Biochemist: The target is a TetR-like C-terminal domain-containing protein from Streptosporangiaceae, and the binder is a nanobody of 117 residues. Residues are numbered straight along each chain, not by an antibody scheme. The two starting sequences are these.

Target: MPDRIAGWERLFDHVDRHHRLYAALLGRRGDPSFSARLREHCVELARDRLRNVRDHNASDTGQEMPPGELELVFAANLTLTAIIWWLEQHRPLPARQMAEAVVRFATQGYFGALSLDVLPPRP

Starting nanobody: QVQLQESGGGLVEAGGSLRLSCLGSGLTGTFDIMGWFRQAPGKEREFVASIGEDRITINYADSVKGRFTISRDNAKNTVYLQMSSLKPEDTAVYYCAGILKDFYLVWGQGTQVTVSS

Folding the sequences together gives this model.
Amino acid sequence: MPDRIAGWERLFDHVDRHHRLYAALLGRRGDPSFSARLREHCVELARDRLRNVRDHNASDTGQEMPPGELELVFAANLTLTAIIWWLEQHRPLPARQMAEAVVRFATQGYFGALSLDVLPPRP
Amino acid sequence: QVQLQESGGGLVEAGGSLRLSCLGSGLTGTFDIMGWFRQAPGKEREFVASIGEDRITINYADSVKGRFTISRDNAKNTVYLQMSSLKPEDTAVYYCAGILKDFYLVWGQGTQVTVSS
């Protein structure tokens, strides 16, 4: 678990120190091929982390999920969207808090991260 | 340890040309993306141009399209900015930027370009 957060934290720390460059590169005056390459980096970051989660859950019940590529794409775009939002809002949270939020959503999903259950409780 | 150093700035008359260079050092490979930004006095730094390692993925700011040409020499870890038809509005400190393949960014120190009327 700590190793998973460390990779995201290093990314947000790096973006934080260079926030004017990244804002220029990711904003409306940015470079579309830079955004695409950043997304690719985020896929690999997610691949390292989701592989470990998948291995831990392999002993769970027989609910087989689709190939992990869709989940990797979701995690990568969540990360990129979080970076862009963070830069647009003038970085309202520390890098570690951003990393923790992204990892929590990527591993638990929206309702799990909010400690809500979409389904009603069972008797 | 990875560094970028610009050169080629100076004073030039309007309508003239100038070529900037930016040398990368301290790395074992090449930058994924290299580019140029500029900052005029009292203004925010703005994007000028970028070029990928493939030398095909090239982007320009609208204000310099047709007048500026970016190129790079991957063997020398160097990016160039050929500036033509220069205007007083192009007066700025020009900064080189390099993006490593892991998306770590490197800034140059900047070089002054002054375009006189």
């Amino acid at each position: 678990m700590p190793d998973r957060i460390a990779g995201w934290e290093r990314l947000f720390d790096h973006v934080d120190r260079h926030h004017r460059l990244y804002a220029a590169l990711l904003g409306r005056r940015g470079d579309p091929s830079f955004s695409a390459r950043l997304r690719e980096h985020c896929v690999e970051l997610a691949r390292d982390r989701l592989r470990n989660v998948r291995d831990h859950n392999a002993s769970d019940t027989g609910q087989e999920m689709p190939p992990g590529e869709l989940e990797l794409v979701f995690a990568a775009n969540l990360t990129l969207t979080a970076i862009i939002w963070w830069l647009e809002q003038h970085r309202p949270l520390p890098a570690r808090q951003m990393a923790e939020a992204v990892v929590r959503f990527a591993t638990q999903g929206y309702f799990g991260a909010l400690s809500l259950d979409v389904l009603p409780p069972r008797p | 340890q990875v560094q970028l150093q610009e050169s080629g700035g100076g004073l030039v008359e309007a309508g003239g040309s100038l070529r900037l260079s930016c040398l990368g050092s301290g790395l074992t490979g090449t930058f994924d993306i290299m580019g140029w930004f500029r900052q005029a006095p009292g203004k925010e730094r703005e994007f000028v141009a970028s070029i990928g390692e493939d030398r095909i993925t090239i982007n320009y700011a609208d204000s310099v399209k047709g007048r500026f040409t970016i190129s790079r020499d991957n063997a020398k870890n160097t990016v160039y900015l050929q500036m033509s038809s220069l205007k007083p509005e192009d007066t700025a400190v020009y900064y080189c930027a390099g993006i490593l393949k892991d998306f770590y960014l490197v800034w140059g120190q900047g070089t002054q370009v002054t375009v006189s009327s």

Biochemist: How does the starting design sit on the target?

Structural biologist: It covers a mostly helical surface. One part is greasy: L21, A24, L25 and F34 of the target meet F37, F47, A97, I99, L105 and W107 of the binder. Around it lie polar and charged groups. Binder D32, in CDR1, forms a salt bridge with target R37, while S50 and N59, in CDR2, hydrogen-bond to target D31. In CDR3, F103 packs on F34, R37, L38 and H41. Everything here, structures and outcomes alike, is computed by a structure prediction model; no experiment has tested it.

Biochemist: Start with L100D. L100 is in CDR3, and the edit swaps a greasy side chain for an acidic one. What happens?

Structural biologist: The edit is predicted to be neutral, so the baseline stays as it is. L100 has no steady contact with the target, so there is little at the interface to lose. The model doesn't place D100 reliably either, so this says only that the position seems tolerant.

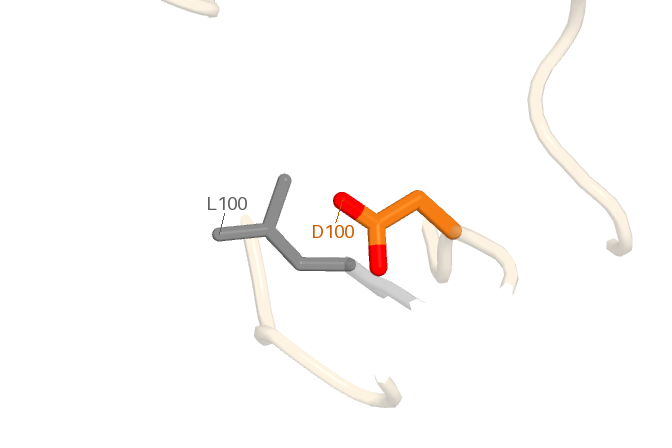
Close-up of L100D, with the old side chain in gray, the new one in orange and the target in blue; no target residue is close enough to be drawn. Here and below, any dashes link polar atoms that lie close in one sampled model; the discussion ignores those that don't recur across predictions.

Biochemist: Now D32S, in CDR1. Serine is smaller than aspartate and carries no charge.

Structural biologist: The predicted effect is negative, and D32 is kept. In the baseline, D32 packs against target R37 and pairs with its positive charge. Serine can't form a salt bridge, which probably explains the loss, though the model gives no reliable position for S32.

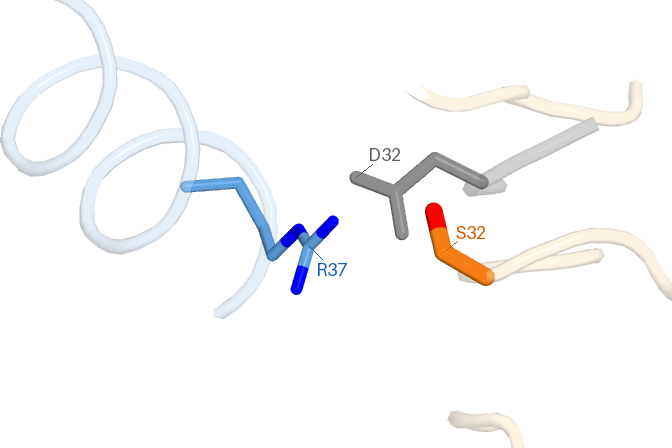
Close-up of D32S, with target residue R37 drawn.

Biochemist: Next to it is I33, which packs on target F34 and R37. What does I33M do, trading a branched side chain for a longer, more flexible one?

Structural biologist: It is inferior to the baseline by the score, so I33 stays. Both side chains are greasy, so lost hydrophobic character is not an obvious cause. M33 has no dependable placement in this design, and the contacts don't explain the result.

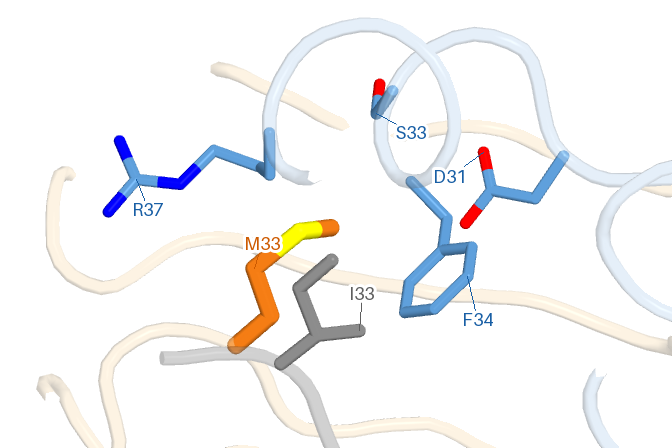
Close-up of I33M, with target residues D31, S33, F34 and R37 drawn.

Biochemist: In CDR2, S50 hydrogen-bonds to target D31. S50R puts a positive charge near that acid. How does it fare?

Structural biologist: The edit is predicted to impair binding, and the baseline keeps S50. Opposite charges might suggest a gain, but arginine is also far larger than serine. My inference is that its bulk suits this spot poorly. The model can't settle where R50 goes, so no replacement contact can be claimed.

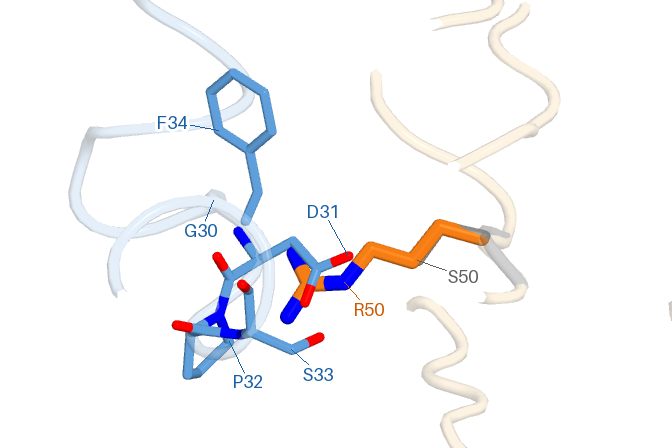
Close-up of S50R, laid onto the earlier design's pose, with target residues G30, D31, P32, S33 and F34 drawn.

Biochemist: Back to CDR3. The side chain of L105 packs on target H18, L21 and Y22, and its backbone hydrogen-bonds to H14. What about L105V, which shortens the side chain but keeps it greasy?

Structural biologist: The modelled interface improves, and V105 enters the baseline. V105 still packs on H18 and L21, and I99 now reaches L21 as well as F34. There are losses too: the contact with Y22, the backbone hydrogen bond from residue 105 to H14, and the one from F103 to Y22. A plausible reading is that the smaller side chain fits better against L21, enough to outweigh those losses.

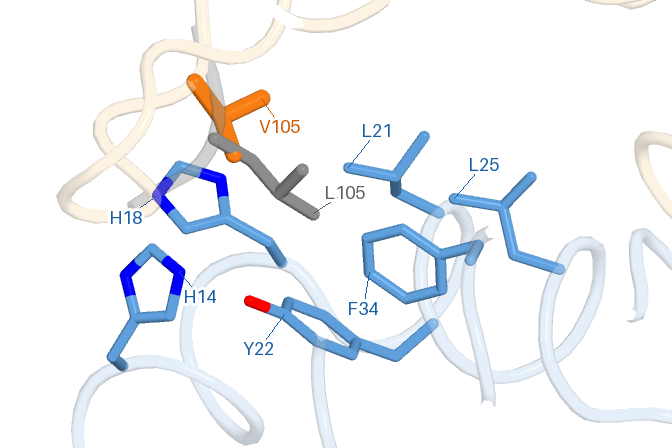
Close-up of L105V, with target residues H14, H18, L21, Y22, L25 and F34 drawn.

Biochemist: With V105 in place, consider D102L, also in CDR3. It replaces an acidic side chain with a greasy one.

Structural biologist: This one is predicted to be strongly deleterious, so D102 remains. D102 has no steady contact with the target in the baseline, and L102 isn't placed with confidence. The contacts therefore don't explain the size of the drop. It does warn that a residue without a listed contact is not automatically free to change.

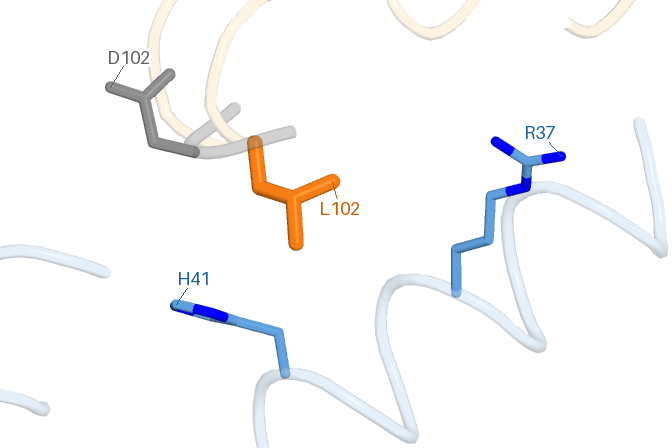
Close-up of D102L, laid onto the earlier design's pose, with target residues R37 and H41 drawn.

Biochemist: I99 now packs on target L21 and F34. Does I99F, with its larger aromatic ring, suit those two greasy neighbors?

Structural biologist: By the score it is far inferior, and I99 is retained. Phenylalanine is just as much at home among greasy residues, so polarity is not the issue. Size is the likelier problem: the ring may be too big for the space that isoleucine fills. No trustworthy position for F99 emerges.

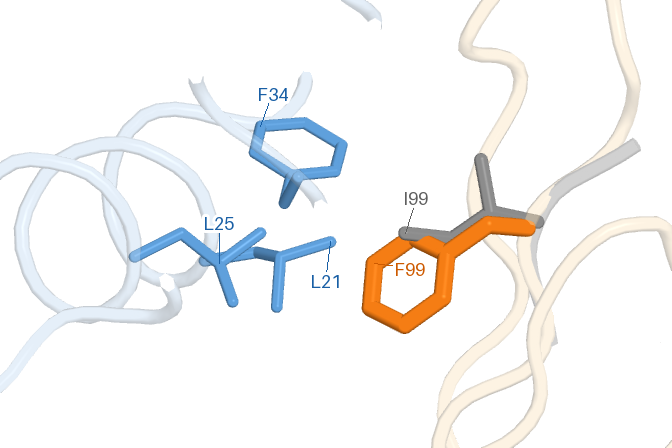
Close-up of I99F, with target residues L21, L25 and F34 drawn.

Biochemist: Return to I33 in CDR1, which still packs on target F34 and R37. What does I33P do?

Structural biologist: Predicted binding suffers badly, and the baseline is unchanged. Proline is more compact than isoleucine and stiffens the backbone, so it may disturb the CDR1 loop as well as give up side-chain contact. That is an inference, since P33 has no reliable modelled position.

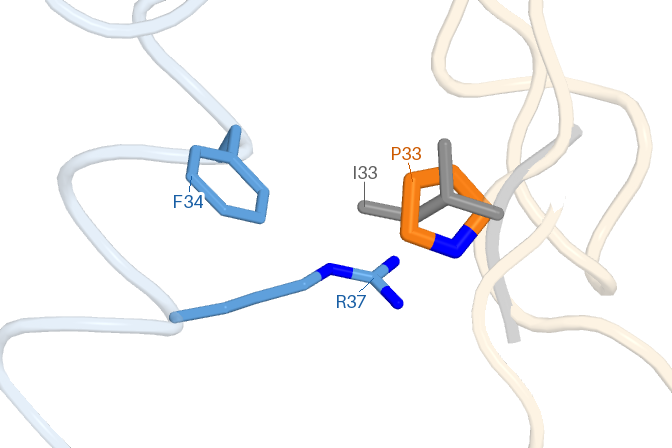
Close-up of I33P, laid onto the earlier design's pose, with target residues F34 and R37 drawn.

Biochemist: And I33M again, this time in a baseline that carries V105?

Structural biologist: Here the edit is predicted to be beneficial, and M33 joins V105 in the baseline. I33 touches F34 and R37; M33 keeps F34, leaves R37 and reaches L25. Methionine's longer, flexible side chain probably helps it reach that greasy residue. The same edit scores worse when residue 105 is leucine, so its value seems to depend on the surroundings, though the contacts don't show how.

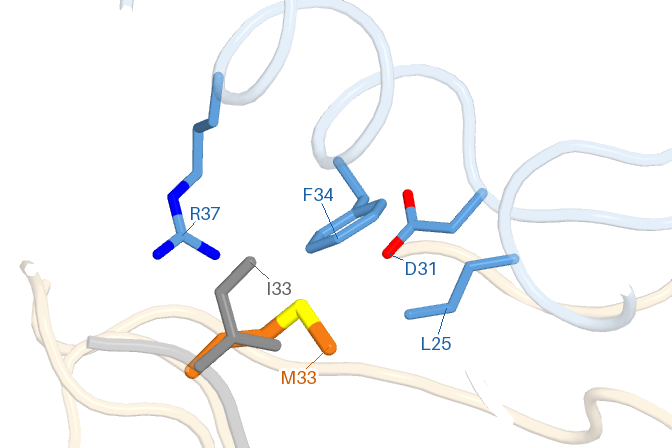
Close-up of I33M in the baseline with V105, with target residues L25, D31, F34 and R37 drawn.

Biochemist: F103, in CDR3, packs on target F34, L38 and H41, and its backbone hydrogen-bonds to H14. F103W brings a larger aromatic side chain that can also hydrogen-bond. The outcome?

Structural biologist: The predicted effect is positive, so W103 is carried forward with M33 and V105. W103 keeps the packing on F34, L38 and H41, adds R37, and gains a hydrogen bond to H41. The backbone hydrogen bond to H14 is no longer seen. The broader ring and its polar NH plausibly account for the gain, as they suit a patch that is part greasy and part polar.

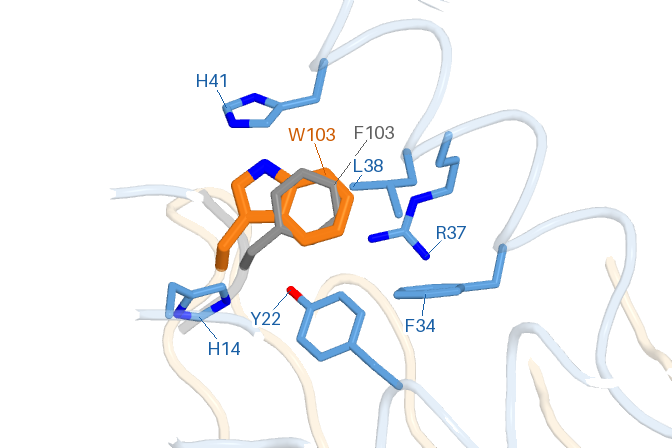
Close-up of F103W, with target residues H14, Y22, F34, R37, L38 and H41 drawn.

Biochemist: S50 still hydrogen-bonds to target D31. What does S50E do there?

Structural biologist: The modelled interface deteriorates sharply, and S50 stays. Glutamate is larger than serine and brings a negative charge towards an aspartate, so repulsion and bulk are both likely contributors. The model offers no firm position for E50.

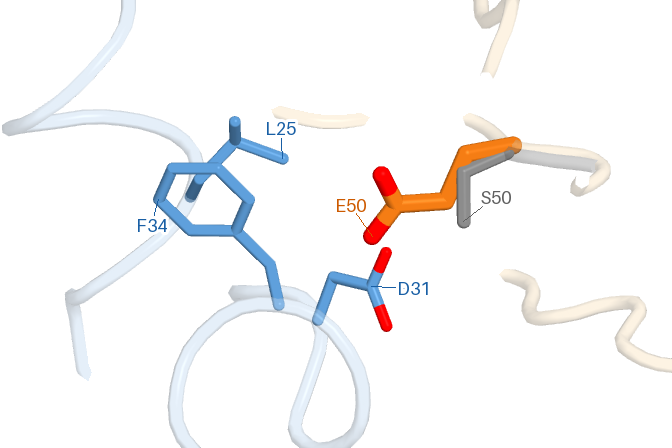
Close-up of S50E, laid onto the earlier design's pose, with target residues L25, D31 and F34 drawn.

Biochemist: D32 holds its salt bridge to target R37. D32W would give up that charge for a large aromatic surface.

Structural biologist: The score barely moves: the edit is predicted to be neutral, and D32 is kept. W32 packs on both F34 and R37. That broad aromatic contact may roughly make up for the lost salt bridge.

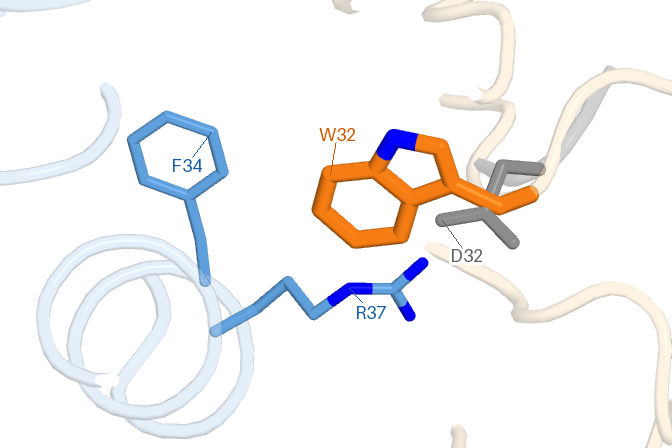
Close-up of D32W, with target residues F34 and R37 drawn.

Biochemist: What if S50 loses its side chain altogether, as in S50G?

Structural biologist: That is predicted to impair binding, so serine holds its place. G50 has no side chain to hydrogen-bond with D31 and makes only marginal contact with it. M33 gains packing on F34, but this doesn't rescue the design. Losing the serine hydroxyl is the simplest explanation.

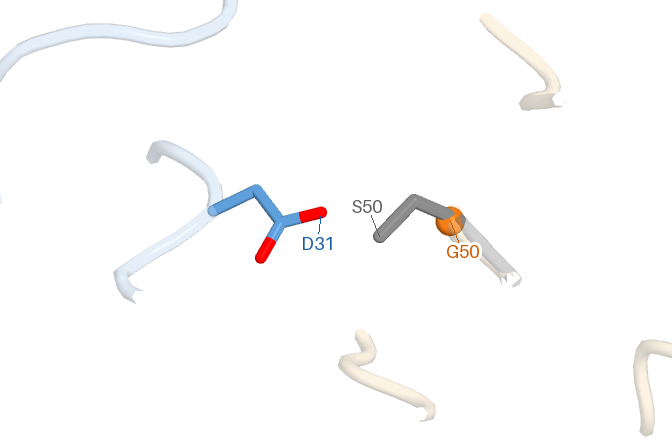
Close-up of S50G, with target residue D31 drawn.

Biochemist: A97 sits at the start of CDR3 and only grazes target L21. A97V offers more greasy surface. Does it help?

Structural biologist: No, it is predicted to be highly deleterious, and A97 remains. V97 does pack on L21, so the local contact grows while the design as a whole scores much worse. The extra bulk may disturb its surroundings, but the listed contacts don't show where the cost arises.

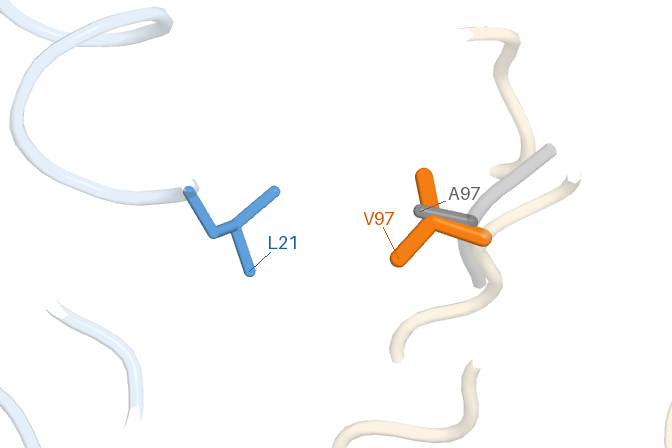
Close-up of A97V, with target residue L21 drawn.

Biochemist: V105 packs on target H18 and L21. What does V105L, the return to leucine, do now that M33 and W103 are present?

Structural biologist: The predicted effect is strongly negative, so V105 stays. This agrees with the gain from the opposite edit: the shorter side chain is preferred in both settings. Leucine is probably a little too large here, and this time it has no dependable placement.

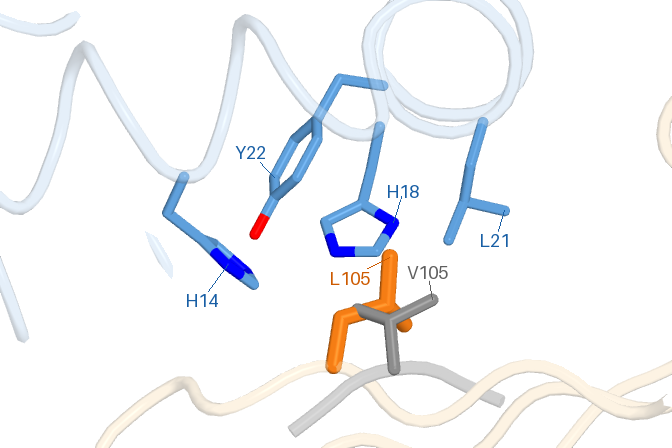
Close-up of V105L, with target residues H14, H18, L21 and Y22 drawn.

Biochemist: N59, in CDR2, hydrogen-bonds to target D31 and S33 and packs on D31 and P32. How does N59R compare, being longer and positively charged?

Structural biologist: It is far inferior by the score, and N59 is kept. Asparagine is compact and polar and serves several neighbors at once. Arginine's charge might seem to suit D31, but its length probably makes it a poor substitute. R59 isn't confidently placed, so no new salt bridge can be assumed.

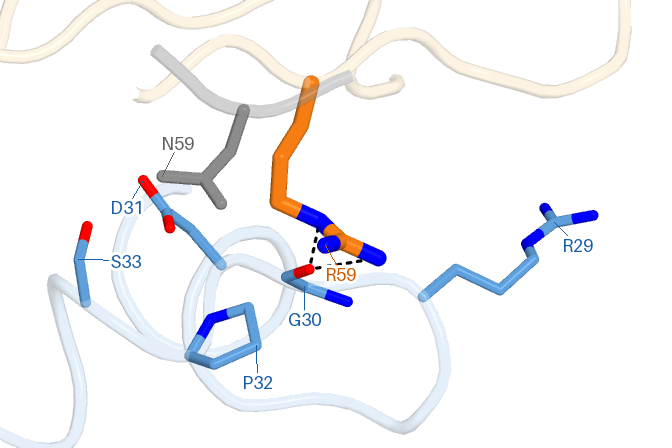
Close-up of N59R, with target residues R29, G30, D31, P32 and S33 drawn.

Biochemist: At D32 once more, D32Y swaps the acid for a tyrosine facing target R37.

Structural biologist: The modelled interface is weaker, and D32 stays in the baseline. Y32 packs on R37 but has no negative charge to pair with it. Unlike W32, it shows no packing on F34, so its smaller aromatic surface may not cover the loss.

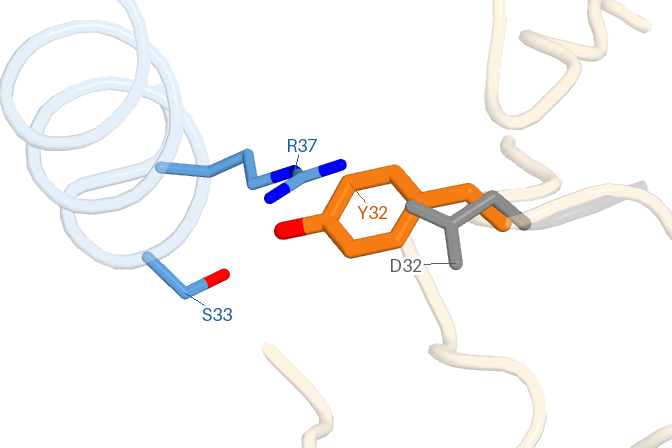
Close-up of D32Y, with target residues S33 and R37 drawn.

Biochemist: And R55G, in CDR2, which removes a long, charged side chain?

Structural biologist: It is predicted to be neutral, and the baseline keeps R55. Neither R55 nor G55 has a steady contact with the target, which fits the absence of any clear change.

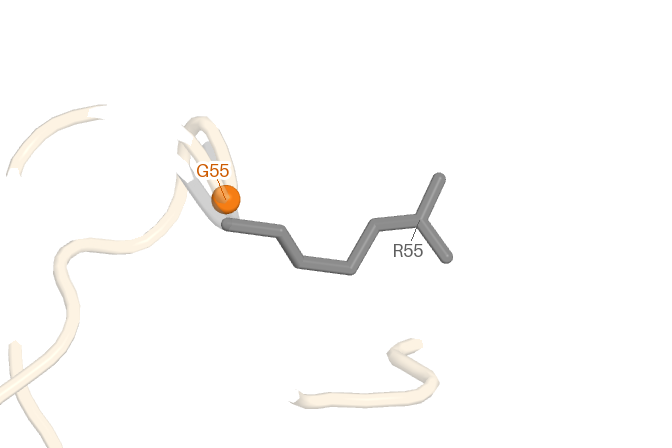
Close-up of R55G, with no target residue close enough to be drawn.

Biochemist: Which design is the overall best, then?

Structural biologist: It is the baseline carrying I33M, F103W and L105V. It is predicted to be far better than the starting design, with moderate confidence in its interface.

Final nanobody: QVQLQESGGGLVEAGGSLRLSCLGSGLTGTFDMMGWFRQAPGKEREFVASIGEDRITINYADSVKGRFTISRDNAKNTVYLQMSSLKPEDTAVYYCAGILKDWYVVWGQGTQVTVSS

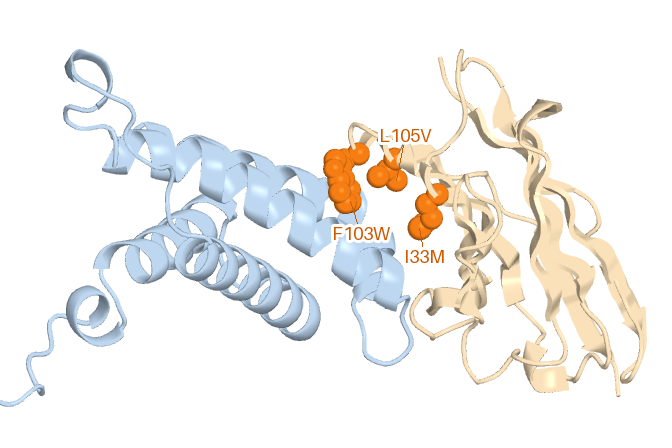
The whole final complex, with the target in pale blue, the binder in pale orange and the side chains that differ from the start as orange spheres.

Biochemist: What does this target want from a binder?

Structural biologist: The predictions favor a greasy center with well-chosen polar contacts around it. Against L21, L25 and F34 of the target, they favor side chains of the right size: isoleucine at 99, valine at 105 and alanine at 97. Phenylalanine at 99, leucine at 105 and valine at 97 all score worse, so more bulk is not a safe way to gain affinity. Framework residues F37, F47 and W107 also pack on this region, but no edit tests them.

At 33, methionine is favored once valine is at 105, but not before; proline is best avoided. At 103, tryptophan is favored over phenylalanine, spanning F34, R37, L38 and H41 and hydrogen-bonding to H41.

Near target D31, keep the small, polar serine at 50 and asparagine at 59. Arginine does poorly at both positions despite its opposite charge, and glutamate or glycine does poorly at 50. Facing target R37, aspartate at 32 is a sound choice; tryptophan roughly matches it, while serine and tyrosine fall short.

Away from direct contact, 100 and 55 tolerate the single edit tried at each, but D102 should be left alone even though its role is unexplained. One feature remains untested: binder R45 lies close to target R20, and two like charges there are unlikely to help.